Fitting a small helical binder to a TetR family protein

How does a small protein hold on to a surface that mixes oily side chains with amides and charges? Covering the oily parts shelters them from water, but a polar group that gets buried usually needs a new partner. That is the problem at this site on a TetR family regulatory protein from Paenibacillus.

The target sequence: MKNEKLNTKDVILNTATWLFAKHGYHGTGLNQIIKESGAPKGSLYYYFPKGKEELAIACVKLTQSNLQSKLQELMSRFAKPQDFLRAFILNIADRMDGFGTDKFVPFGFWAAAETSSVSDSLRDACQAALAEWKDTLSNKLVDTGITKERAVEMAEISVCLIEGATIMSVVERNSRAMRRAAKHISAILEE

The starting design, a 65-residue minibinder: MVKEVLKKMRKAIKRIEKGGSSREFIRLYKKFQSLNYTEEDYKEFLKLLKEFAKVVKRRRRRRRR

Co-folded model of the target and the binder:
């Protein structure tokens, strides 16, 4: 029953996640991933037999899992929704600044935007990741005493704001829009 | 704190080479993912992950013999 392993699959997965974040889905090739990971070509196809699309789906899931963990950490530190959402948005802004905003491409966004006409599976994976994110937010909001209906609305508005601020930050090549979103999240959620 | 996690990951690889458990490295891998790392930090993380994978593969081969 102990299944926590790290191996060549994880090297490939983490390398691909990084390259997709830097260059986007279409800007990243399997040959580049093989080269950068140092993994044998056979290993990539062994773990991801459907190739780039399957690997990209796994990268979306890894990215979502990391986002989820950070959100849950902040929810345990801050009781009020405005506080943990502000902290979460600021965390994203800080991460953008750490990579240099001209090099940070949020993979969830790029996967959905780049591939919506060519990969139903990748679009479905991005939808599932966003849904899980919204569910985590809405469930926590209900725990703070907000009605289910309001919590669902607040979660959706928050995700929309974060995604919109991400797009603006990428285009503007700075984290200003993200930091403005953090500053104003509590007012937006209250009305 | 990111630099400290990376240093501990390197030490954990050396312990694994000497017969130690992979458990500490796996814990640090998960911790790194939650931190606000830079591009430079992530490149080092990938290097350590590659080293880990090689060490585990070599140990698995020796145990089968």
């Amino acid at each position: 029953m102990k299944n926590e392993k790290l191996n060549t699959k994880d090297v490939i997965l983490n390398t691909a996640t990084w390259l997709f974040a830097k260059h986007g889905y279409h800007g990243t090739g399997l040959n580049q991933i093989i080269k950068e990971s140092g993994a044998p070509k056979g290993s990539l196809y062994y773990y991801f037999p459907k190739g780039k699309e399957e690997l990209a789906i796994a990268c979306v899931k890894l990215t979502q899992s990391n986002l989820q963990s950070k959100l849950q950490e902040l929810m345990s530190r801050f009781a009020k929704p405005q506080d943990f959402l502000r902290a979460f948005i600021l965390n994203i802004a800080d991460r953008m600044d750490g990579f240099g905003t001209d090099k940070f491409v949020p993979f969830g966004f790029w996967a959905a935007a780049e591939t919506s006409s060519v990969s139903d599976s990748l679009r479905d994976a991005c939808q599932a990741a966003l849904a899980e994110w919204k569910d985590t937010l809405s469930n926590k909001l209900v725990d703070t005493g907000i009605t289910k209906e309001r919590a669902v609305e607040m979660a959706e508005i928050s995700v929309c704001l974060i995604e919109g601020a991400t797009i603006m930050s990428v285009v503007e090549r700075n984290s200003r829009a993200m930091r403005r979103a953090a500053k104003h999240i509590s007012a937006i959620l209250e009305e | 704190m990111v630099k400290e996690v990376l240093k501990k990951m390197r030490k954990a690889i050396k312990r694994i080479e000497k017969g130690g458990s992979s458990r500490e490295f796996i814990r640090l891998y998960k911790k790194f993912q939650s931190l606000n790392y830079t591009e430079e930090d992530y490149k080092e993380f990938l290097k350590l992950l590659k080293e880990f994978a090689k060490v585990v593969k070599r140990r698995r081969r020796r145990r089968r013999r």

Every structure and effect described here comes from computer prediction, and none is measured. Each trial makes its swaps in the best design so far and is compared with it.

Problem: Binder Lys30 forms a salt bridge with target Glu4, and Gln33 hydrogen-bonds to target Asn14 and Asn66. Are p.Lys30Tyr and p.Gln33Leu tolerated without loss of affinity?

Solution: No, predicted affinity falls. Tyr30 reaches target Lys2 and Asn3, and Leu33 rests against Asn66, but the salt bridge and the glutamine's side-chain hydrogen bonds are gone. Either loss could be responsible.

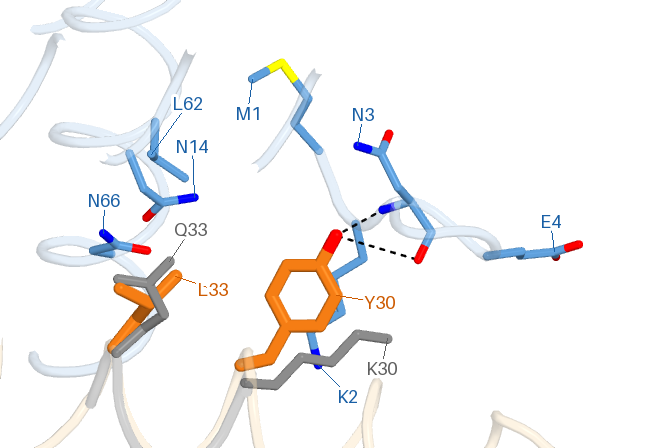
The p.Lys30Tyr and p.Gln33Leu swaps near target Glu4, Asn14 and Asn66, with old side chains gray, new ones orange and target residues blue. Dashes in these pictures mark polar contacts in a single prediction; the text counts only contacts that most of the models share.

Problem: Binder Phe25 lies against target Leu6, and the backbone of Leu35 hydrogen-bonds to target Arg95. Do p.Phe25Asp and p.Leu35Phe leave binding unchanged?

Solution: No, predicted binding drops sharply, and the binder cannot be placed reliably. A charge beside an oily leucine is a plausible cause, though the swaps are not separated.

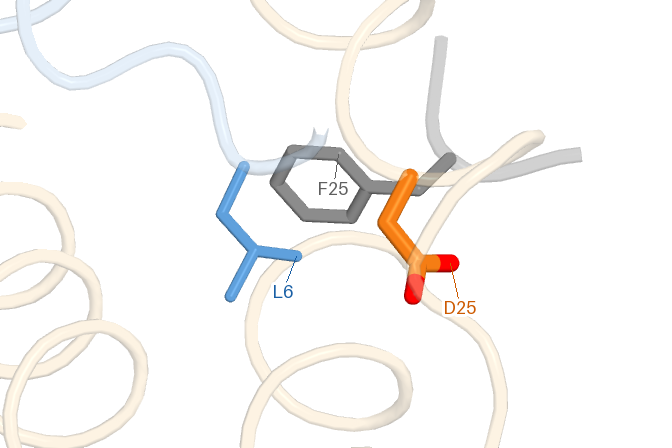
The p.Phe25Asp swap with target Leu6.

Problem: Leu46, in the binder's third helix, touches target Asn14, Thr15 and Trp18. How would p.Leu46Asn change engagement with the target?

Solution: It weakens predicted engagement. Asn46 hydrogen-bonds to target Glu36, the binder shifts, and its Phe25 leaves target Leu6. The new bond apparently cannot repay the lost nonpolar packing.

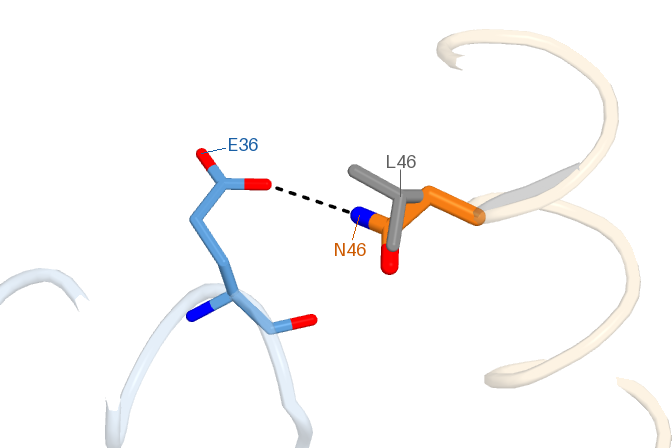
The p.Leu46Asn swap with target Glu36, the old binder laid onto the new pose.

Problem: Tyr29, in the binder's second helix, contacts target Leu6 and Asn14 and hydrogen-bonds to the latter. How does p.Tyr29Met affect the thermodynamic favourability of binding?

Solution: It goes down steeply in the prediction, with no dependable docked arrangement. Methionine has neither a flat ring nor a hydroxyl, and this spot may need both.

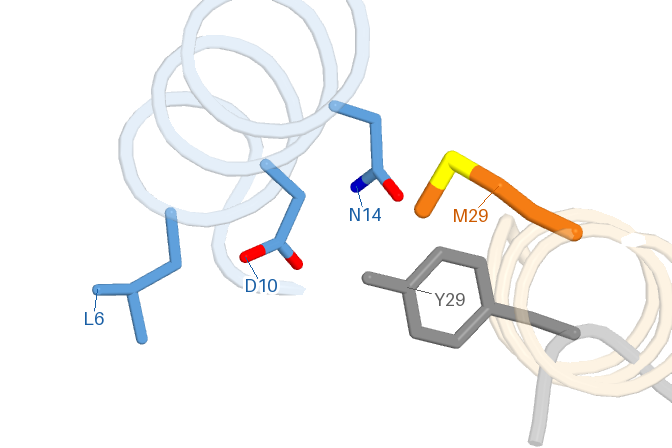
The p.Tyr29Met swap with target Leu6, Asp10 and Asn14.

Problem: Binder Phe52 also leans on target Leu6. Is the p.Phe52Ile variant a stronger binder?

Solution: No, it is predicted to be weaker. Ile52 still touches Leu6, but binder Ile26 loses that contact, and binder Leu49 leaves target Val11. The larger ring probably helps its neighbours fit.

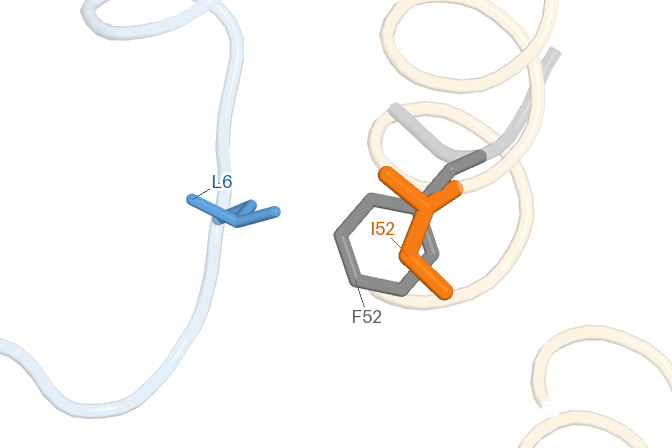
The p.Phe52Ile swap with target Leu6.

Problem: Binder Ala53 only grazes target Asn7, Thr8 and Val11. In which direction does p.Ala53Val push binding?

Solution: Upward, in the prediction. Val53 settles against Asn7 and Val11, and binder Lys50 now reaches Val11 too. The added methyl groups seem to fill a gap. This becomes the best design so far.

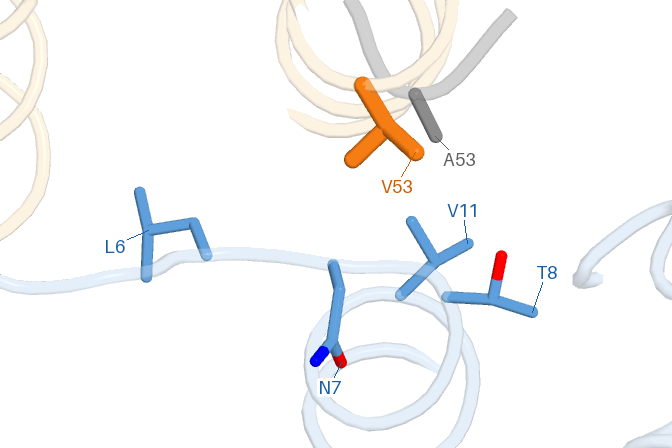
The p.Ala53Val swap with target Asn7, Thr8 and Val11.

Problem: Binder Ser22 has no lasting contact with the target. Is p.Ser22Leu tolerated without loss of affinity?

Solution: Yes, predicted affinity is about the same. Leucine finds no steady partner either, which likely explains the indifference. Serine stays.

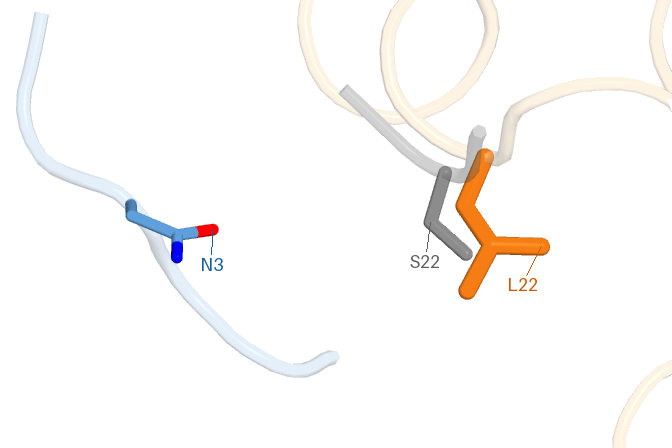
The p.Ser22Leu swap with target Asn3.

Problem: Binder Phe25 covers part of target Leu6. Does p.Phe25Lys leave binding unchanged?

Solution: No, predicted binding falls a long way. Lys25 still touches Leu6, but binder Phe52 comes away from it, and binder Phe45 leaves target Asn14. A flexible, charged chain seems unable to support this cluster as the ring does.

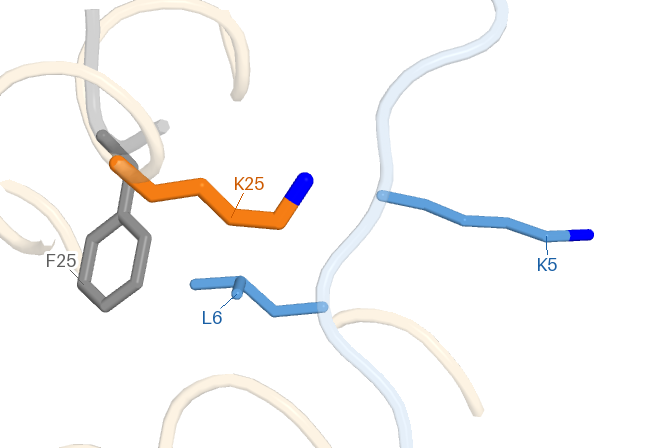
The p.Phe25Lys swap with target Lys5 and Leu6.

Problem: Asn36, in the loop between the binder's second and third helices, hydrogen-bonds to target Asn91, while Leu46 sits on target Thr15. How would p.Asn36His with p.Leu46Asn change engagement?

Solution: Predicted engagement weakens greatly. His36 lies against target Asp94 and Arg95 without the Asn91 bond, and Asn46 hardly reaches the target. The Leu46 swap was costly alone, and the missing bond may add to that.

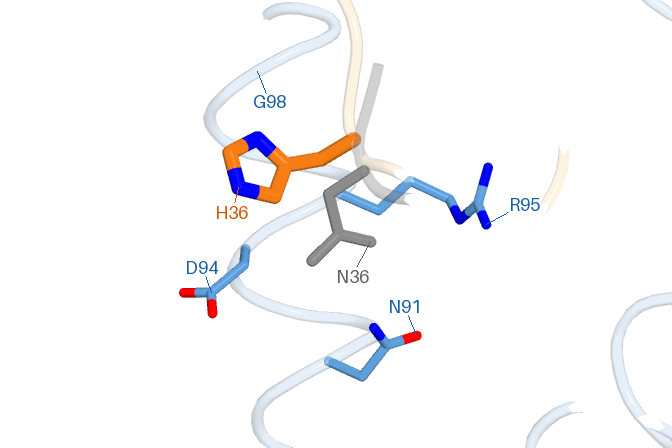
The p.Asn36His swap with target Asn91, Asp94 and Arg95.

Problem: Binder Asn36 bonds to target Asn91, and Leu49 contacts target Leu6, Val11 and Asn14. How do p.Asn36Phe and p.Leu49Ser affect the favourability of binding?

Solution: Computed favourability goes far down. Phe36 touches target Asp94 and Arg95 but cannot supply the hydrogen bond, and little Ser49 only brushes Val11. Both losses could contribute.

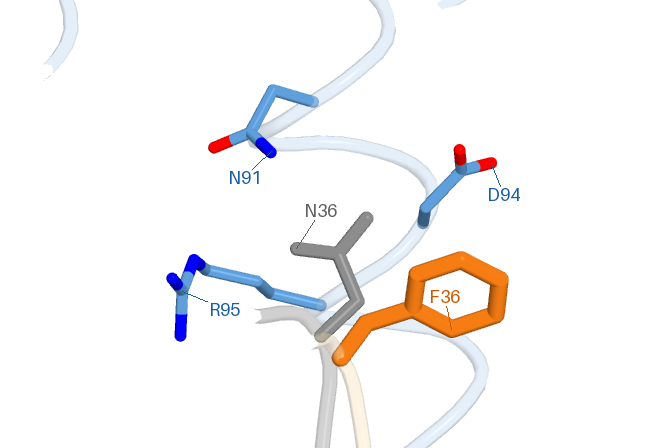
The p.Asn36Phe swap with target Asn91, Asp94 and Arg95.

Problem: Binder Ser34 hydrogen-bonds through its backbone to target Lys70, and Arg59 makes no steady contact. Is the variant with p.Ser34Leu and p.Arg59Gln a stronger binder?

Solution: Yes, it is predicted to be stronger. Leu34 keeps the backbone bond and nestles against target Asn66, Ser69 and Lys70, while Gln59 remains free. The added packing is the likelier reason, though neither swap is tested alone. Both join the best design so far.

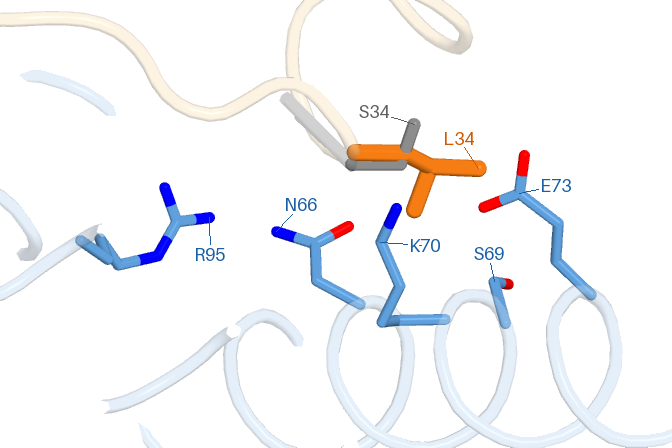
The p.Ser34Leu swap with target Asn66, Ser69 and Lys70.

Problem: Binder Val56 has no regular partner on the target. In which direction does p.Val56Ala push binding?

Solution: Nowhere much, as predicted binding stays about level. Ala56 is also out of contact, so there is probably little to lose. Valine stays.

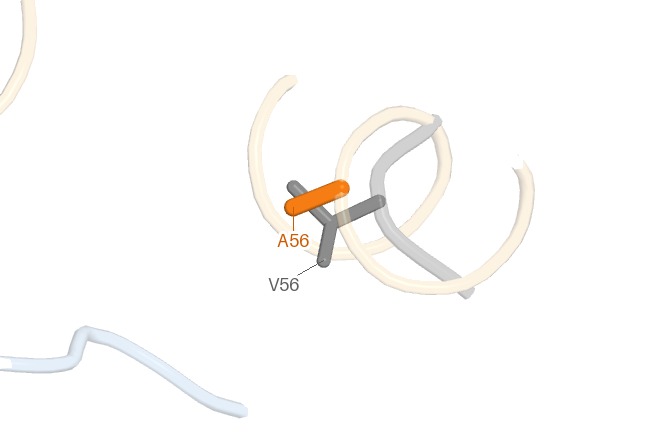
The p.Val56Ala swap, with no target residue close enough to draw.

Problem: Binder Gln33 hydrogen-bonds to target Asn14 and Asn66, and Leu46 rests on target Asn14 and Thr15. Are p.Gln33His and p.Leu46Asn tolerated without loss of affinity?

Solution: No, predicted affinity drops. His33 keeps the bond to Asn14 but not to Asn66, and Asn46 makes only glancing contact. Losing Leu46 could explain the drop by itself, so the histidine's effect is unclear.

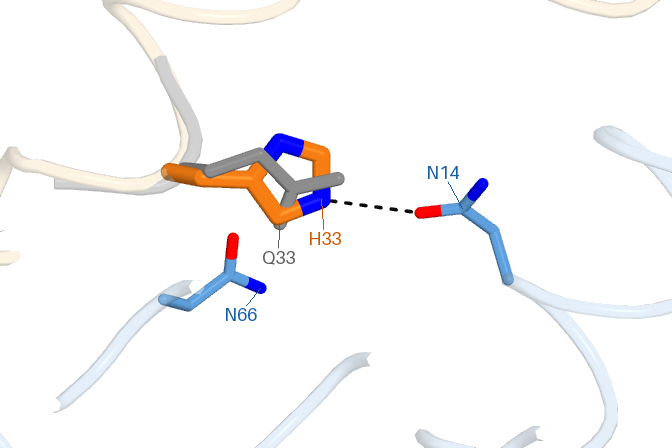
The p.Gln33His swap with target Asn14 and Asn66.

Problem: Binder Asn36 pairs with target Asn91, and Leu49 lies on target Val11 and Asn14. Do p.Asn36Glu and p.Leu49Asn leave binding unchanged?

Solution: No, predicted binding is much poorer, and no trustworthy pose emerges. Glutamate might be repelled by target Asp94, and asparagine would be a poor cover for Val11, but these are guesses.

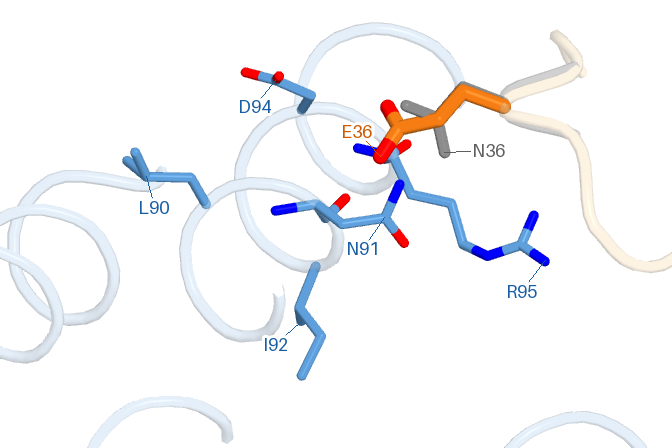
The p.Asn36Glu swap with target Asn91, Asp94 and Arg95, the variant laid onto the earlier design's pose.

Problem: Binder Leu34 contacts target Asn66, Ser69 and Lys70, and the Leu35 backbone bonds to target Arg95. How would p.Leu34Arg and p.Leu35His change engagement?

Solution: They weaken predicted engagement. Arg34 gains a salt bridge to target Glu73 but keeps only Ser69 of its old partners, and His35 scarcely meets Arg95. An exposed charge pair may be worth less than the lost packing and backbone bonds.

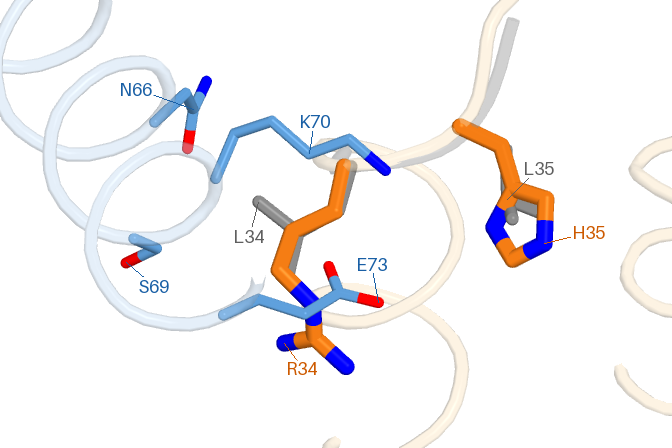
The p.Leu34Arg and p.Leu35His swaps with target Asn66, Ser69, Lys70 and Glu73.

Problem: Binder Ser22 has no steady partner, while Glu39 touches target Trp18 and forms salt bridges with target Lys22 and Lys103. How do p.Ser22Glu and p.Glu39Asp affect the favourability of binding?

Solution: Computed favourability goes up. Asp39 gives up Lys103 but keeps Lys22, hydrogen-bonds to Trp18 and touches target Phe99. Binder Tyr42 also gains a bond to target Asn14. The shorter acid may fit more snugly, although Glu22, still out of contact, could help through its charge. Both swaps are carried forward.

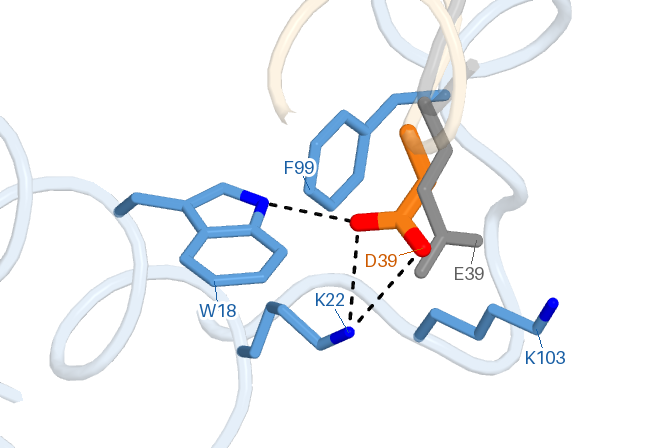
The p.Glu39Asp swap with target Trp18, Lys22, Phe99 and Lys103.

Problem: Binder Tyr42 hydrogen-bonds to target Asn14 and leans on target Trp18, while Leu49 covers target Val11 and Asn14. Is the variant with p.Tyr42Arg and p.Leu49Tyr a stronger binder?

Solution: No, it is predicted to be far weaker, with no reliable placement on the target. Arginine may be a poor stand-in for the ring, or tyrosine may crowd the leucine's space.

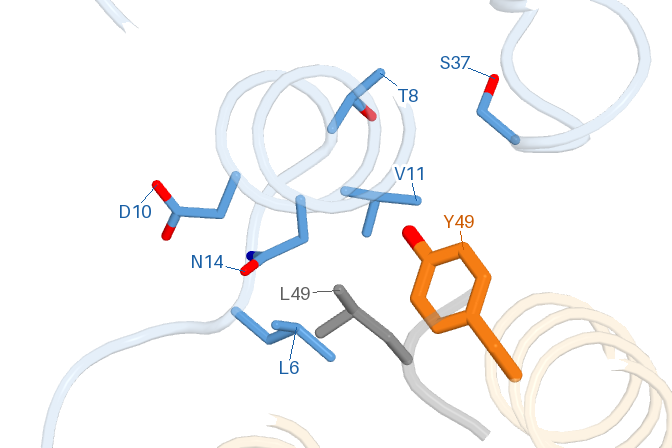
The p.Leu49Tyr swap with target Leu6, Val11 and Asn14.

The best design overall carries p.Ser22Glu, p.Ser34Leu, p.Glu39Asp, p.Ala53Val and p.Arg59Gln. Its predicted binding is far better than the starting design's, and its interface is modelled with confidence.

The final sequence: MVKEVLKKMRKAIKRIEKGGSEREFIRLYKKFQLLNYTDEDYKEFLKLLKEFVKVVKRQRRRRRR

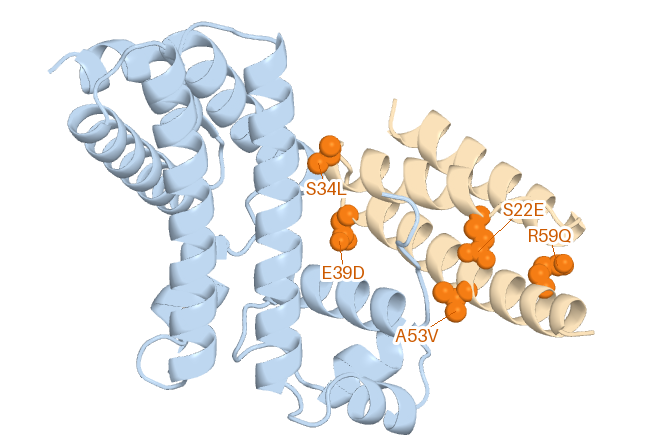
The final complex, with the target pale blue, the binder pale orange and the side chains that differ from the start as orange spheres.

So what does this target want? The predictions favor close nonpolar cover along its first helix and the loop before it. That means aromatic rings at binder positions 25 and 52 against target Leu6, leucines at 46 and 49 over the stretch from target Val11 to Trp18, and valine at 53 beside target Asn7 and Val11. They also favor partners for target Asn14, supplied by binder Tyr29, Gln33 and Tyr42.

Around the binder's loop, the predictions favor leucine at 34 against target Asn66 and Ser69, backbone bonding to target Arg95, asparagine at 36 for target Asn91, and a short acid at 39 beside target Trp18 and Lys22. These preferences, like those at binder positions 33, 42 and 49, rest on paired swaps and are less certain.

The predictions argue against a charge at binder position 25, giving up the tyrosine at 29, and trading close packing for a lone hydrogen bond or salt bridge. Nonpolar swaps at binder positions 22 and 56, which make no steady contact, change little.